The surface this antibody Fv covers runs from the end of a helix, through a loop and a strand, to a second loop near the target's C-terminus. Hydrophobic side chains lie in the middle, with charged ones alongside. The target is a winged helix-turn-helix domain-containing protein from Lactococcus. All structures and binding effects here are model predictions, so experiments might show something different.

Target sequence: MIKRGDEMPKISQSERILQFIKEKGSITRLQAANEIGAFELSARIVELEREGYLFLKEPIKVKNRYGDTVRVVRYSLFGE

Starting antibody: VH: EVQLVQSGAEVKKPGESLKISCKGSGYTVIKHGRGWVRQMPGKGLEWMGIIALIILKPRYSPSFQGQVTISADKSITTAYLQWSSLKASDTAMYYCARKMTLSGLGLDHWGQGTLVTVSS VL: DIVMTQTPLSSPVTLGQPASISCRSSQSKLSVEGINQLYWLQQRPGQPPRLLIYEASNRFSGVPDRFSGSGAGTDFTLKISRVEAEDVGVYYCMQGVTFPVTFGGGTKVEIK

This is the structural model for those sequences.
Amino acid sequence: MIKRGDEMPKISQSERILQFIKEKGSITRLQAANEIGAFELSARIVELEREGYLFLKEPIKVKNRYGDTVRVVRYSLFGE
Amino acid sequence: EVQLVQSGAEVKKPGESLKISCKGSGYTVIKHGRGWVRQMPGKGLEWMGIIALIILKPRYSPSFQGQVTISADKSITTAYLQWSSLKASDTAMYYCARKMTLSGLGLDHWGQGTLVTVSS
Amino acid sequence: DIVMTQTPLSSPVTLGQPASISCRSSQSKLSVEGINQLYWLQQRPGQPPRLLIYEASNRFSGVPDRFSGSGAGTDFTLKISRVEAEDVGVYYCMQGVTFPVTFGGGTKVEIK
Repeated sequence: MIKRGDEMPKISQSERILQFIKEKGSITRLQAANEIGAFELSARIVELEREGYLFLKEPIKVKNRYGDTVRVVRYSLFGE
Repeated sequence: EVQLVQSGAEVKKPGESLKISCKGSGYTVIKHGRGWVRQMPGKGLEWMGIIALIILKPRYSPSFQGQVTISADKSITTAYLQWSSLKASDTAMYYCARKMTLSGLGLDHWGQGTLVTVSS
Repeated sequence: DIVMTQTPLSSPVTLGQPASISCRSSQSKLSVEGINQLYWLQQRPGQPPRLLIYEASNRFSGVPDRFSGSGAGTDFTLKISRVEAEDVGVYYCMQGVTFPVTFGGGTKVEIK
């Protein structure tokens, strides 16, 4: 019997971001931090772009918890 | 050395189909999108679209959406531009170009061009 | 779509003299994370375009240092400090920040 379950491959933050976008349609910086633990979304997007992925980057306006309108970027994949 | 080699010049009649090719070599092909640019005789450059080779999905300029098909075969590192029914107004030089790995949509290496002439 | 407007349309230049080409965008932010996605291309007669300048001011590999790019916001400039005969051709600016990618109308540099 092989006892190698503890050596299973881990999923990178970039792979988790792709999976999140596939499931939810898009990702924002706050979602990446809260749902994935990825605190540098734009860097992960650049890494994915270097691998050949193309992103739609939409500036959107949202309300923060203080009621202020802030501008964030929503990322989605083209071609999915 | 990065090279993009395009298929040869074409002379066609209106209504005929055409598929031209752009083969990339000298780099990691899947990591770079492949774009197509039209230059009508005596005119400037027009971006037609781009394909991401990692997912084989094209994006088109609105001016060309539905007018051409961009595709690729990554096993032979080749992108294609094709028409189902050519018009005389499709007479132009067609360039392919490689997307840079930077976050923008810059085009760093260009093919030699394919002259397409469509006349009755 | 972002409209890119070049001036002049034609720039006849005496050999050894400078040339300056302007490119203006219809939208103010051509940057991603503070890096301008503005490019300059050269097309010599009978040849494909080649990249000269990327990210507004960086010379691409093999481009002579007489070529320089500058600008921010909506206004960008390509300068050739001393025009040589091989610099004859049409120069295009290009924005690469959004789909669709758009080009300026071109500036013809020629020797007078």

Numbering is sequential along each chain and follows no antibody scheme. Antibody residues are marked heavy or light. Each round makes substitutions in the template, meaning the best design so far, and is judged against it.

We begin in CDR-H3. Owing to heavy S103I, the modelled complex weakens. The serine only grazes target V46, E49 and K57, and with isoleucine the antibody cannot be placed reliably. A branched, nonpolar side chain may fit poorly beside those charged groups. The starting design remains the template.

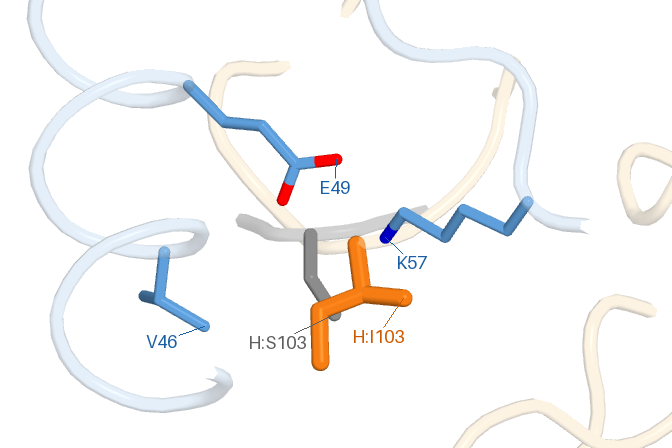
Heavy S103I beside target V46, E49 and K57, with the old side chain gray, the new one orange and target residues blue. In every panel, a dashed line is a polar contact in that particular model; the text follows the consensus of the predictions, so the two can differ.

Heavy S103D/light E33D, when placed in the template, shifts predicted binding unfavorably. Light E33, in CDR-L1, starts with a hydrogen bond to target S42, which a shorter aspartate might not reach. Heavy D103 would also bring negative charge toward target E49. The variant has no dependable structure to test either idea, and we drop it.

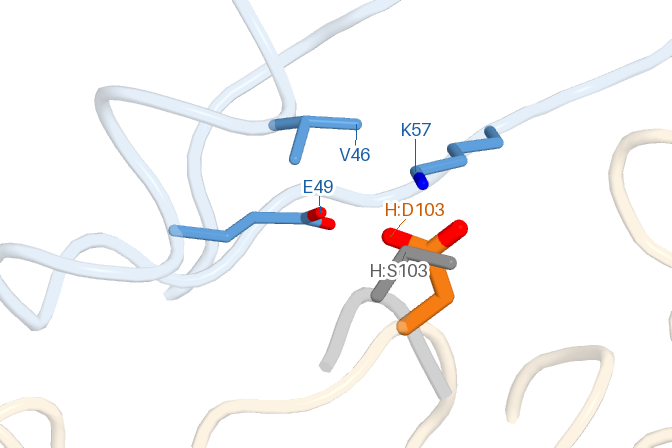
Heavy S103D with target V46, E49 and K57.

The predicted affinity of the heavy I55D variant, set against the template, comes out ahead. This CDR-H2 position exchanges contact with target G79 for contact with Y53. Nearby, heavy I54 gains target E51 and heavy K57 gains target F78, although light F99 loses its hold on that ring. A polar side chain perhaps lets the loop settle more comfortably. Heavy I55D joins the template.

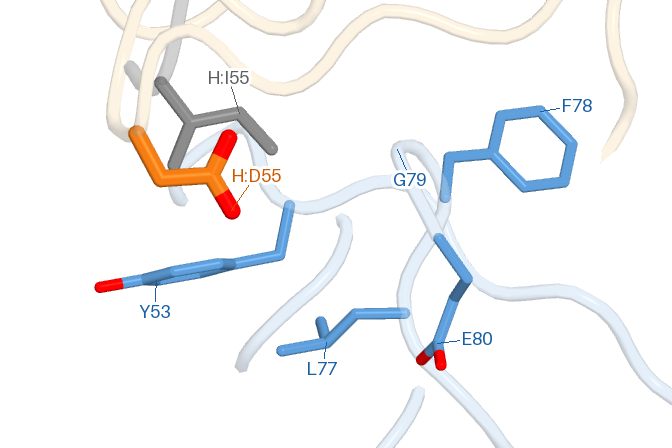
Heavy I55D among target Y53, L77, F78, G79 and E80.

Let's talk about heavy I50F/D55M. It is expected to hurt binding. In CDR-H2, phenylalanine meets target L54 and F78 just as isoleucine does, while methionine keeps target Y53 and adds L77. Other contacts appear too, but heavy A52 leaves target L54, heavy K57 leaves target F78, and heavy S103 loses a hydrogen bond to target E49. The added bulk may displace useful neighbours, and neither substitution is kept.

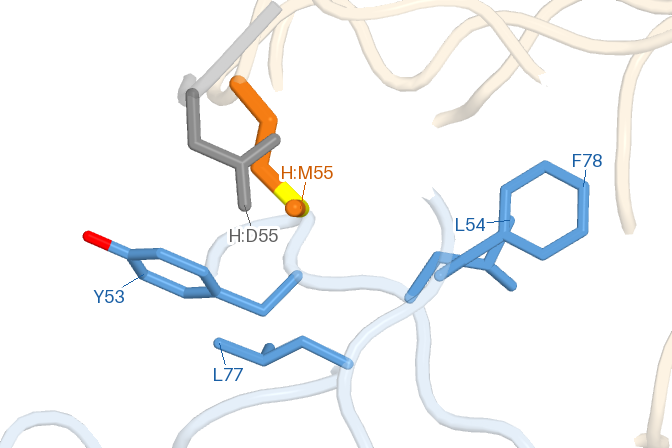
Heavy D55M with target Y53, L54, L77 and F78.

Here's my read on heavy K31T/T101E: probably a loss in computed affinity. At heavy 31, in CDR-H1, threonine still rests against target E51 but lacks lysine's complementary charge. At heavy 101, in CDR-H3, threonine skims target E49 and R50, and glutamate skims only R50. Light F99 regains target F78. Both substitutions make the antibody more negative near target glutamates, a plausible cost, and the template stands.

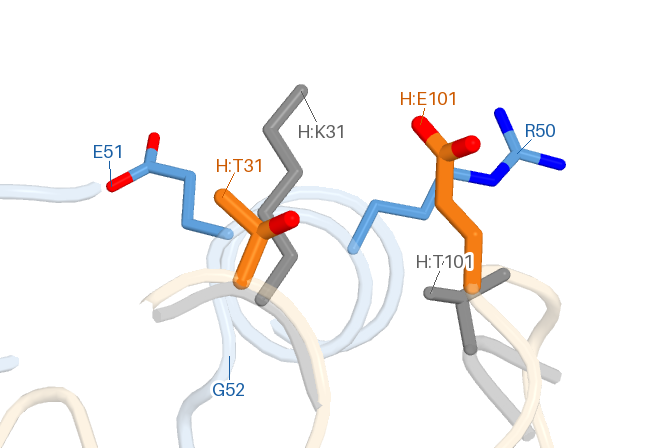
Heavy K31T/T101E near target R50, E51 and G52.

Taken as a whole, the heavy A52Y/K57D variant is predicted to bind far less tightly than the template. In CDR-H2, heavy A52 lies against target L54, and heavy K57 stretches along target L77, F78 and G79. The variant finds no convincing orientation. Tyrosine may overfill the alanine's space, and aspartate lacks lysine's long carbon chain, but this round cannot separate the two. We keep neither.

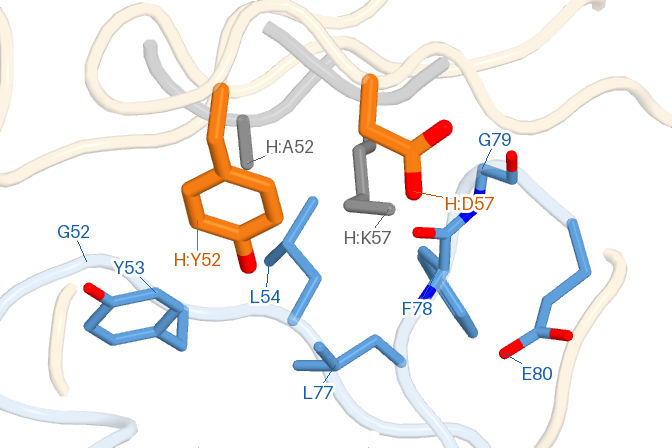
Heavy A52Y/K57D overlaid on the template's pose, with target residues including Y53, L54, L77, F78 and G79.

Owing to heavy I54S/light F99M, the predicted complex weakens greatly. Heavy I54 covers target E51, G52 and Y53, whereas light F99, in CDR-L3, has no consistent partner in this template. Losing the isoleucine's nonpolar surface is therefore the likelier cause, though the variant's own contacts are too uncertain to read. Both original residues stay.

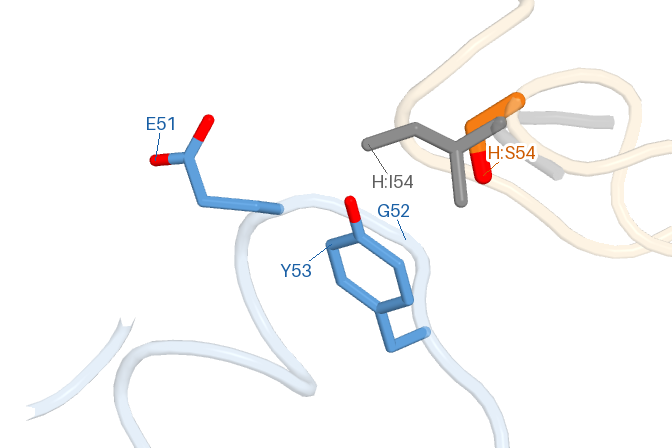
Heavy I54S overlaid on the template's pose beside target E51, G52 and Y53.

Heavy K57L/L105F, when placed in the template, shifts modelled binding favorably. Leucine at heavy 57 retains target F78 and G79 while giving up L77. In CDR-H3, heavy L105 makes no lasting contact, but phenylalanine reaches target F78, and light F99 returns to the same ring. Surrounding an aromatic side chain with hydrophobic groups shields it from water, which plausibly explains the gain. We carry both forward.

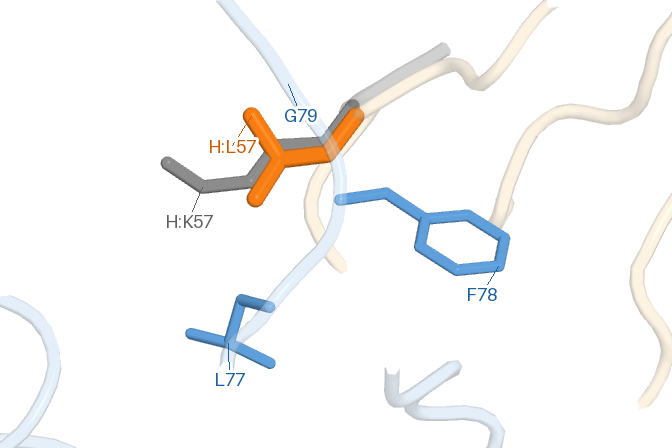
Heavy K57L beside target L77, F78 and G79.

Set against this template, the computed affinity of the heavy L57Y variant comes out behind. Leucine touches target F78 and G79, while tyrosine holds no stable contact. A backbone hydrogen bond between neighbouring heavy P58 and target G79 also disappears. The larger, rigid ring apparently cannot sit where leucine does, so leucine stays.

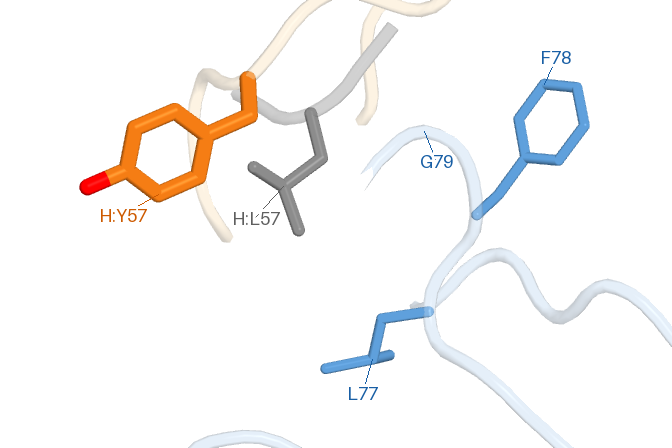
Heavy L57Y beside target L77, F78 and G79.

Now consider heavy D55N/P58T, both in CDR-H2. The pair is predicted to help binding. Aspartate's contact with target Y53 becomes asparagine's light brush with Y53 and L77. Threonine only skirts target F78, G79 and E80, without proline's backbone hydrogen bond, and heavy L57 loses target G79. These contacts do not explain the improvement. Both substitutions enter the template.

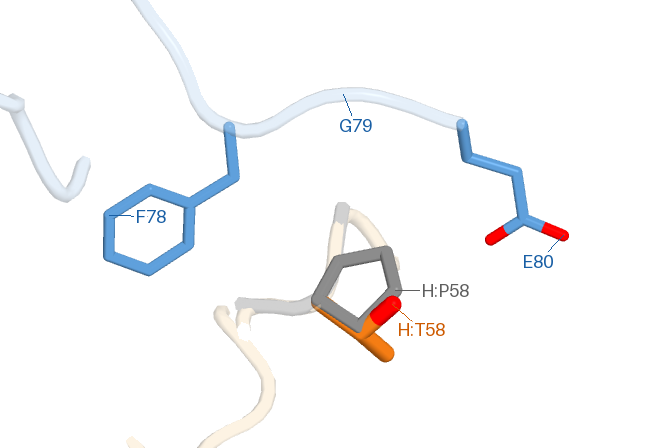
Heavy P58T near target F78, G79 and E80.

My read on heavy I30P/S103D is a probable loss in predicted affinity. Heavy 30, in CDR-H1, stays at the fringe of target E51 and G52 with either residue. Heavy 103, however, trades a hydrogen bond to target E49 for a negative charge beside that glutamate. Repulsion seems to outweigh the contacts heavy N55 and L57 gain with target Y53 and L77, although proline may contribute. We discard the pair.

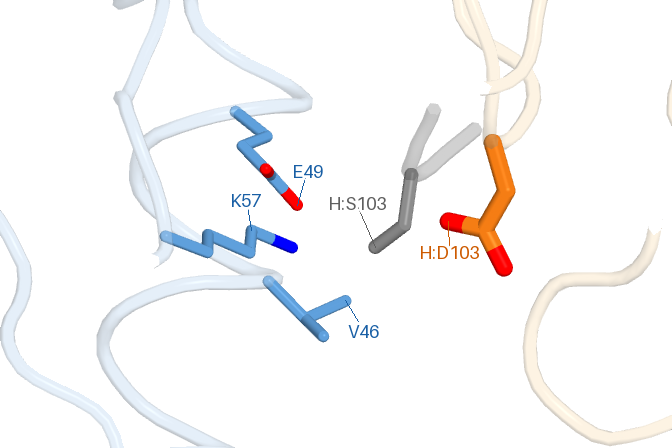
Heavy S103D among target V46, E49 and K57.

Judged by the prediction, the heavy A52F/L57Y variant may well bind far less tightly than the template. The alanine meets target L54 and the leucine meets target F78; with both replaced, no trustworthy binding mode emerges. Heavy L57Y is unfavorable alone in an earlier template, and the larger drop here suggests that a ring at heavy 52 adds crowding. Neither is retained.

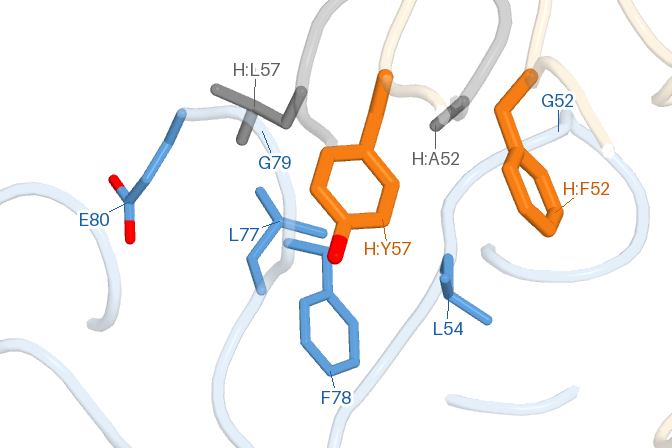
Heavy A52F/L57Y with target residues including G52, L54, L77 and F78.

Owing to heavy I51V/F105L, the computed complex weakens. At heavy 51, in CDR-H2, isoleucine and valine both make only glancing contact with target L54. Heavy F105 now spans target L54 and F78, and leucine engages neither. Losing the ring's reach is the natural explanation, so the template keeps both its residues.

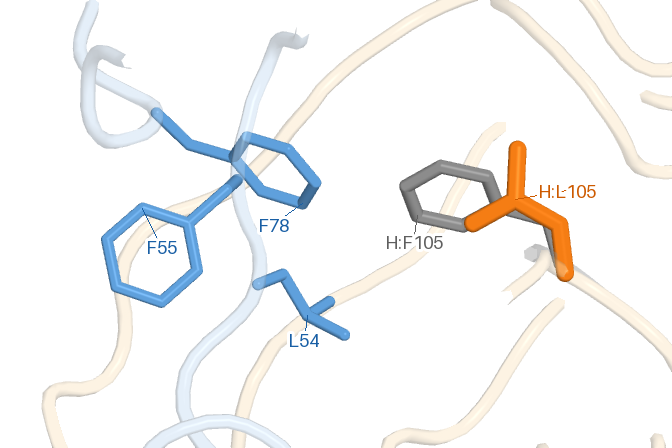
Heavy F105L near target L54, F55 and F78.

Placed in the template, heavy A52F/I54Y shifts predicted binding sharply for the worse. The original pair fits closely against the target stretch from E51 to L54, and the variant cannot be positioned with any assurance. Every round with an aromatic residue at heavy 52 has now fared badly. That suggests little room there, although each includes a second substitution. We leave the template unchanged.

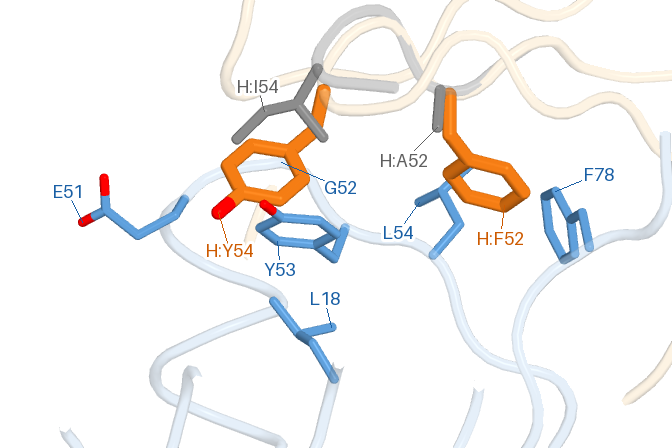
Heavy A52F/I54Y overlaid on the template's pose, with target residues including E51, G52, Y53 and L54.

The modelled affinity of the heavy R59K/light K29L variant comes out ahead of the template's. In CDR-H2, lysine keeps arginine's contact with target F78 but releases L56. Light 29, in CDR-L1, has no regular target contact before or after. Further along that loop, light V32 gains target V73, and light E33 settles against target K57 while approaching the like-charged E49. An indirect adjustment of CDR-L1 may be responsible, but neither substitution can be credited alone. Both go forward.

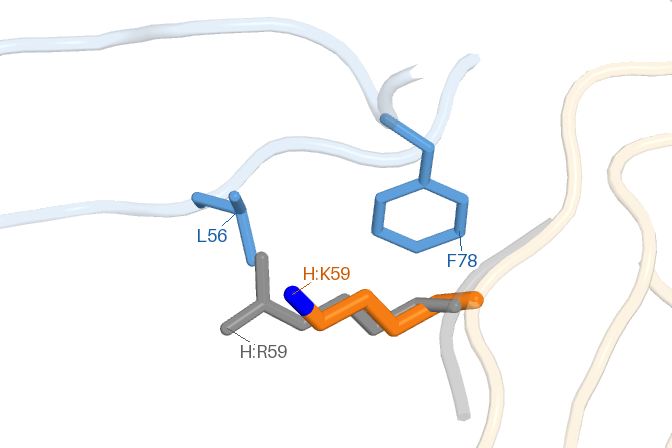
Heavy R59K beside target L56 and F78.

Let's turn to heavy I50R/T101S. It is expected to hurt binding badly. Heavy I50 nestles against target L54 and F78, whereas heavy T101 merely brushes target E49 and R50. The variant yields no reliable arrangement. Arginine would push a long, charged group into the hydrophobic centre, probably the greater disturbance. We keep neither substitution.

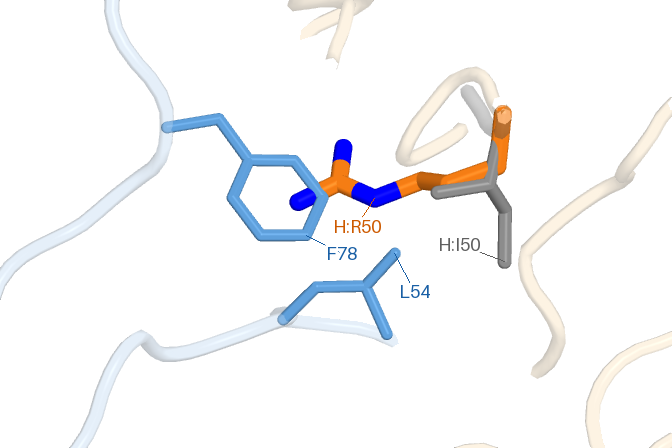
Heavy I50R overlaid on the template's pose beside target L54 and F78.

Here's my read on heavy F105L/light E33L: probably a large loss in predicted affinity. Heavy F105 contacts target L54, and light E33, despite lying near target E49, forms a salt bridge with target K57. Neither leucine maintains a contact. The antibody shifts, breaking the salt bridge from heavy K31 to target E51 and pulling light V32 off target K57 and V73. The ring and the charge may together help fix its orientation, and both stay.

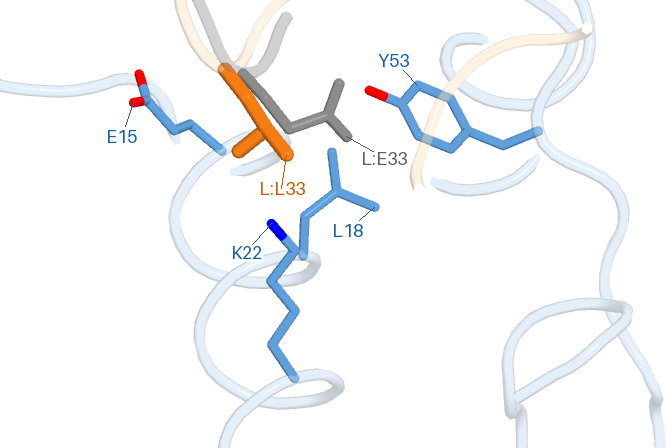
Light E33L, with the template overlaid on the variant's pose, near target E15, L18, K22 and Y53.

The best design in the series carries heavy I55N/K57L/P58T/R59K/L105F and light K29L. It is predicted to bind far better than the start, and its interface is modelled with confidence.

Its sequence is: VH: EVQLVQSGAEVKKPGESLKISCKGSGYTVIKHGRGWVRQMPGKGLEWMGIIALINLLTKYSPSFQGQVTISADKSITTAYLQWSSLKASDTAMYYCARKMTLSGFGLDHWGQGTLVTVSS VL: DIVMTQTPLSSPVTLGQPASISCRSSQSLLSVEGINQLYWLQQRPGQPPRLLIYEASNRFSGVPDRFSGSGAGTDFTLKISRVEAEDVGVYYCMQGVTFPVTFGGGTKVEIK

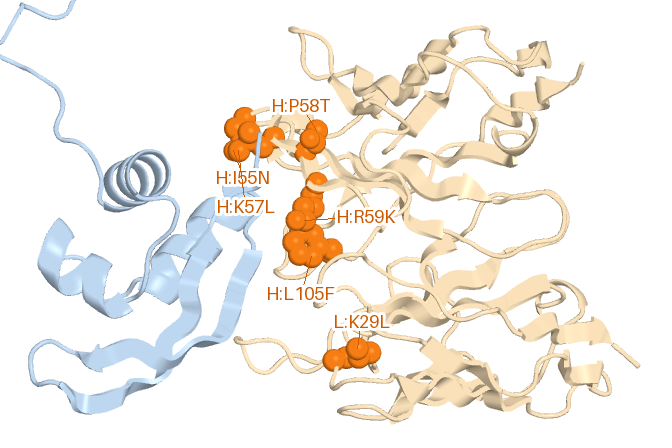
The whole final complex, with the target pale blue, the antibody pale orange and side chains that differ from the start as orange spheres.

What the predictions favor, above all, is a snug nonpolar cover for target L54 and F78. Heavy I50 spans both. Heavy A52, K99 and F105 meet target L54, while heavy L57, heavy K59 and light F99 surround target F78. The preferred side chains are aliphatic at heavy 50, 54 and 57, small at heavy 52, compact and polar at heavy 55, and aromatic at heavy 105. Most of these preferences are inferred from paired substitutions.

Around that centre, the predictions favor complementary polar partners: heavy K31 for target E51, the hydroxyl of heavy S103 for target E49, and light E33 for target K57. They argue against rings at heavy 52, tyrosine at heavy 57, arginine at heavy 50, and isoleucine at heavy 103. They also discourage trimming heavy I54 or F105, or adding acidic residues to CDR-H3 near target E49.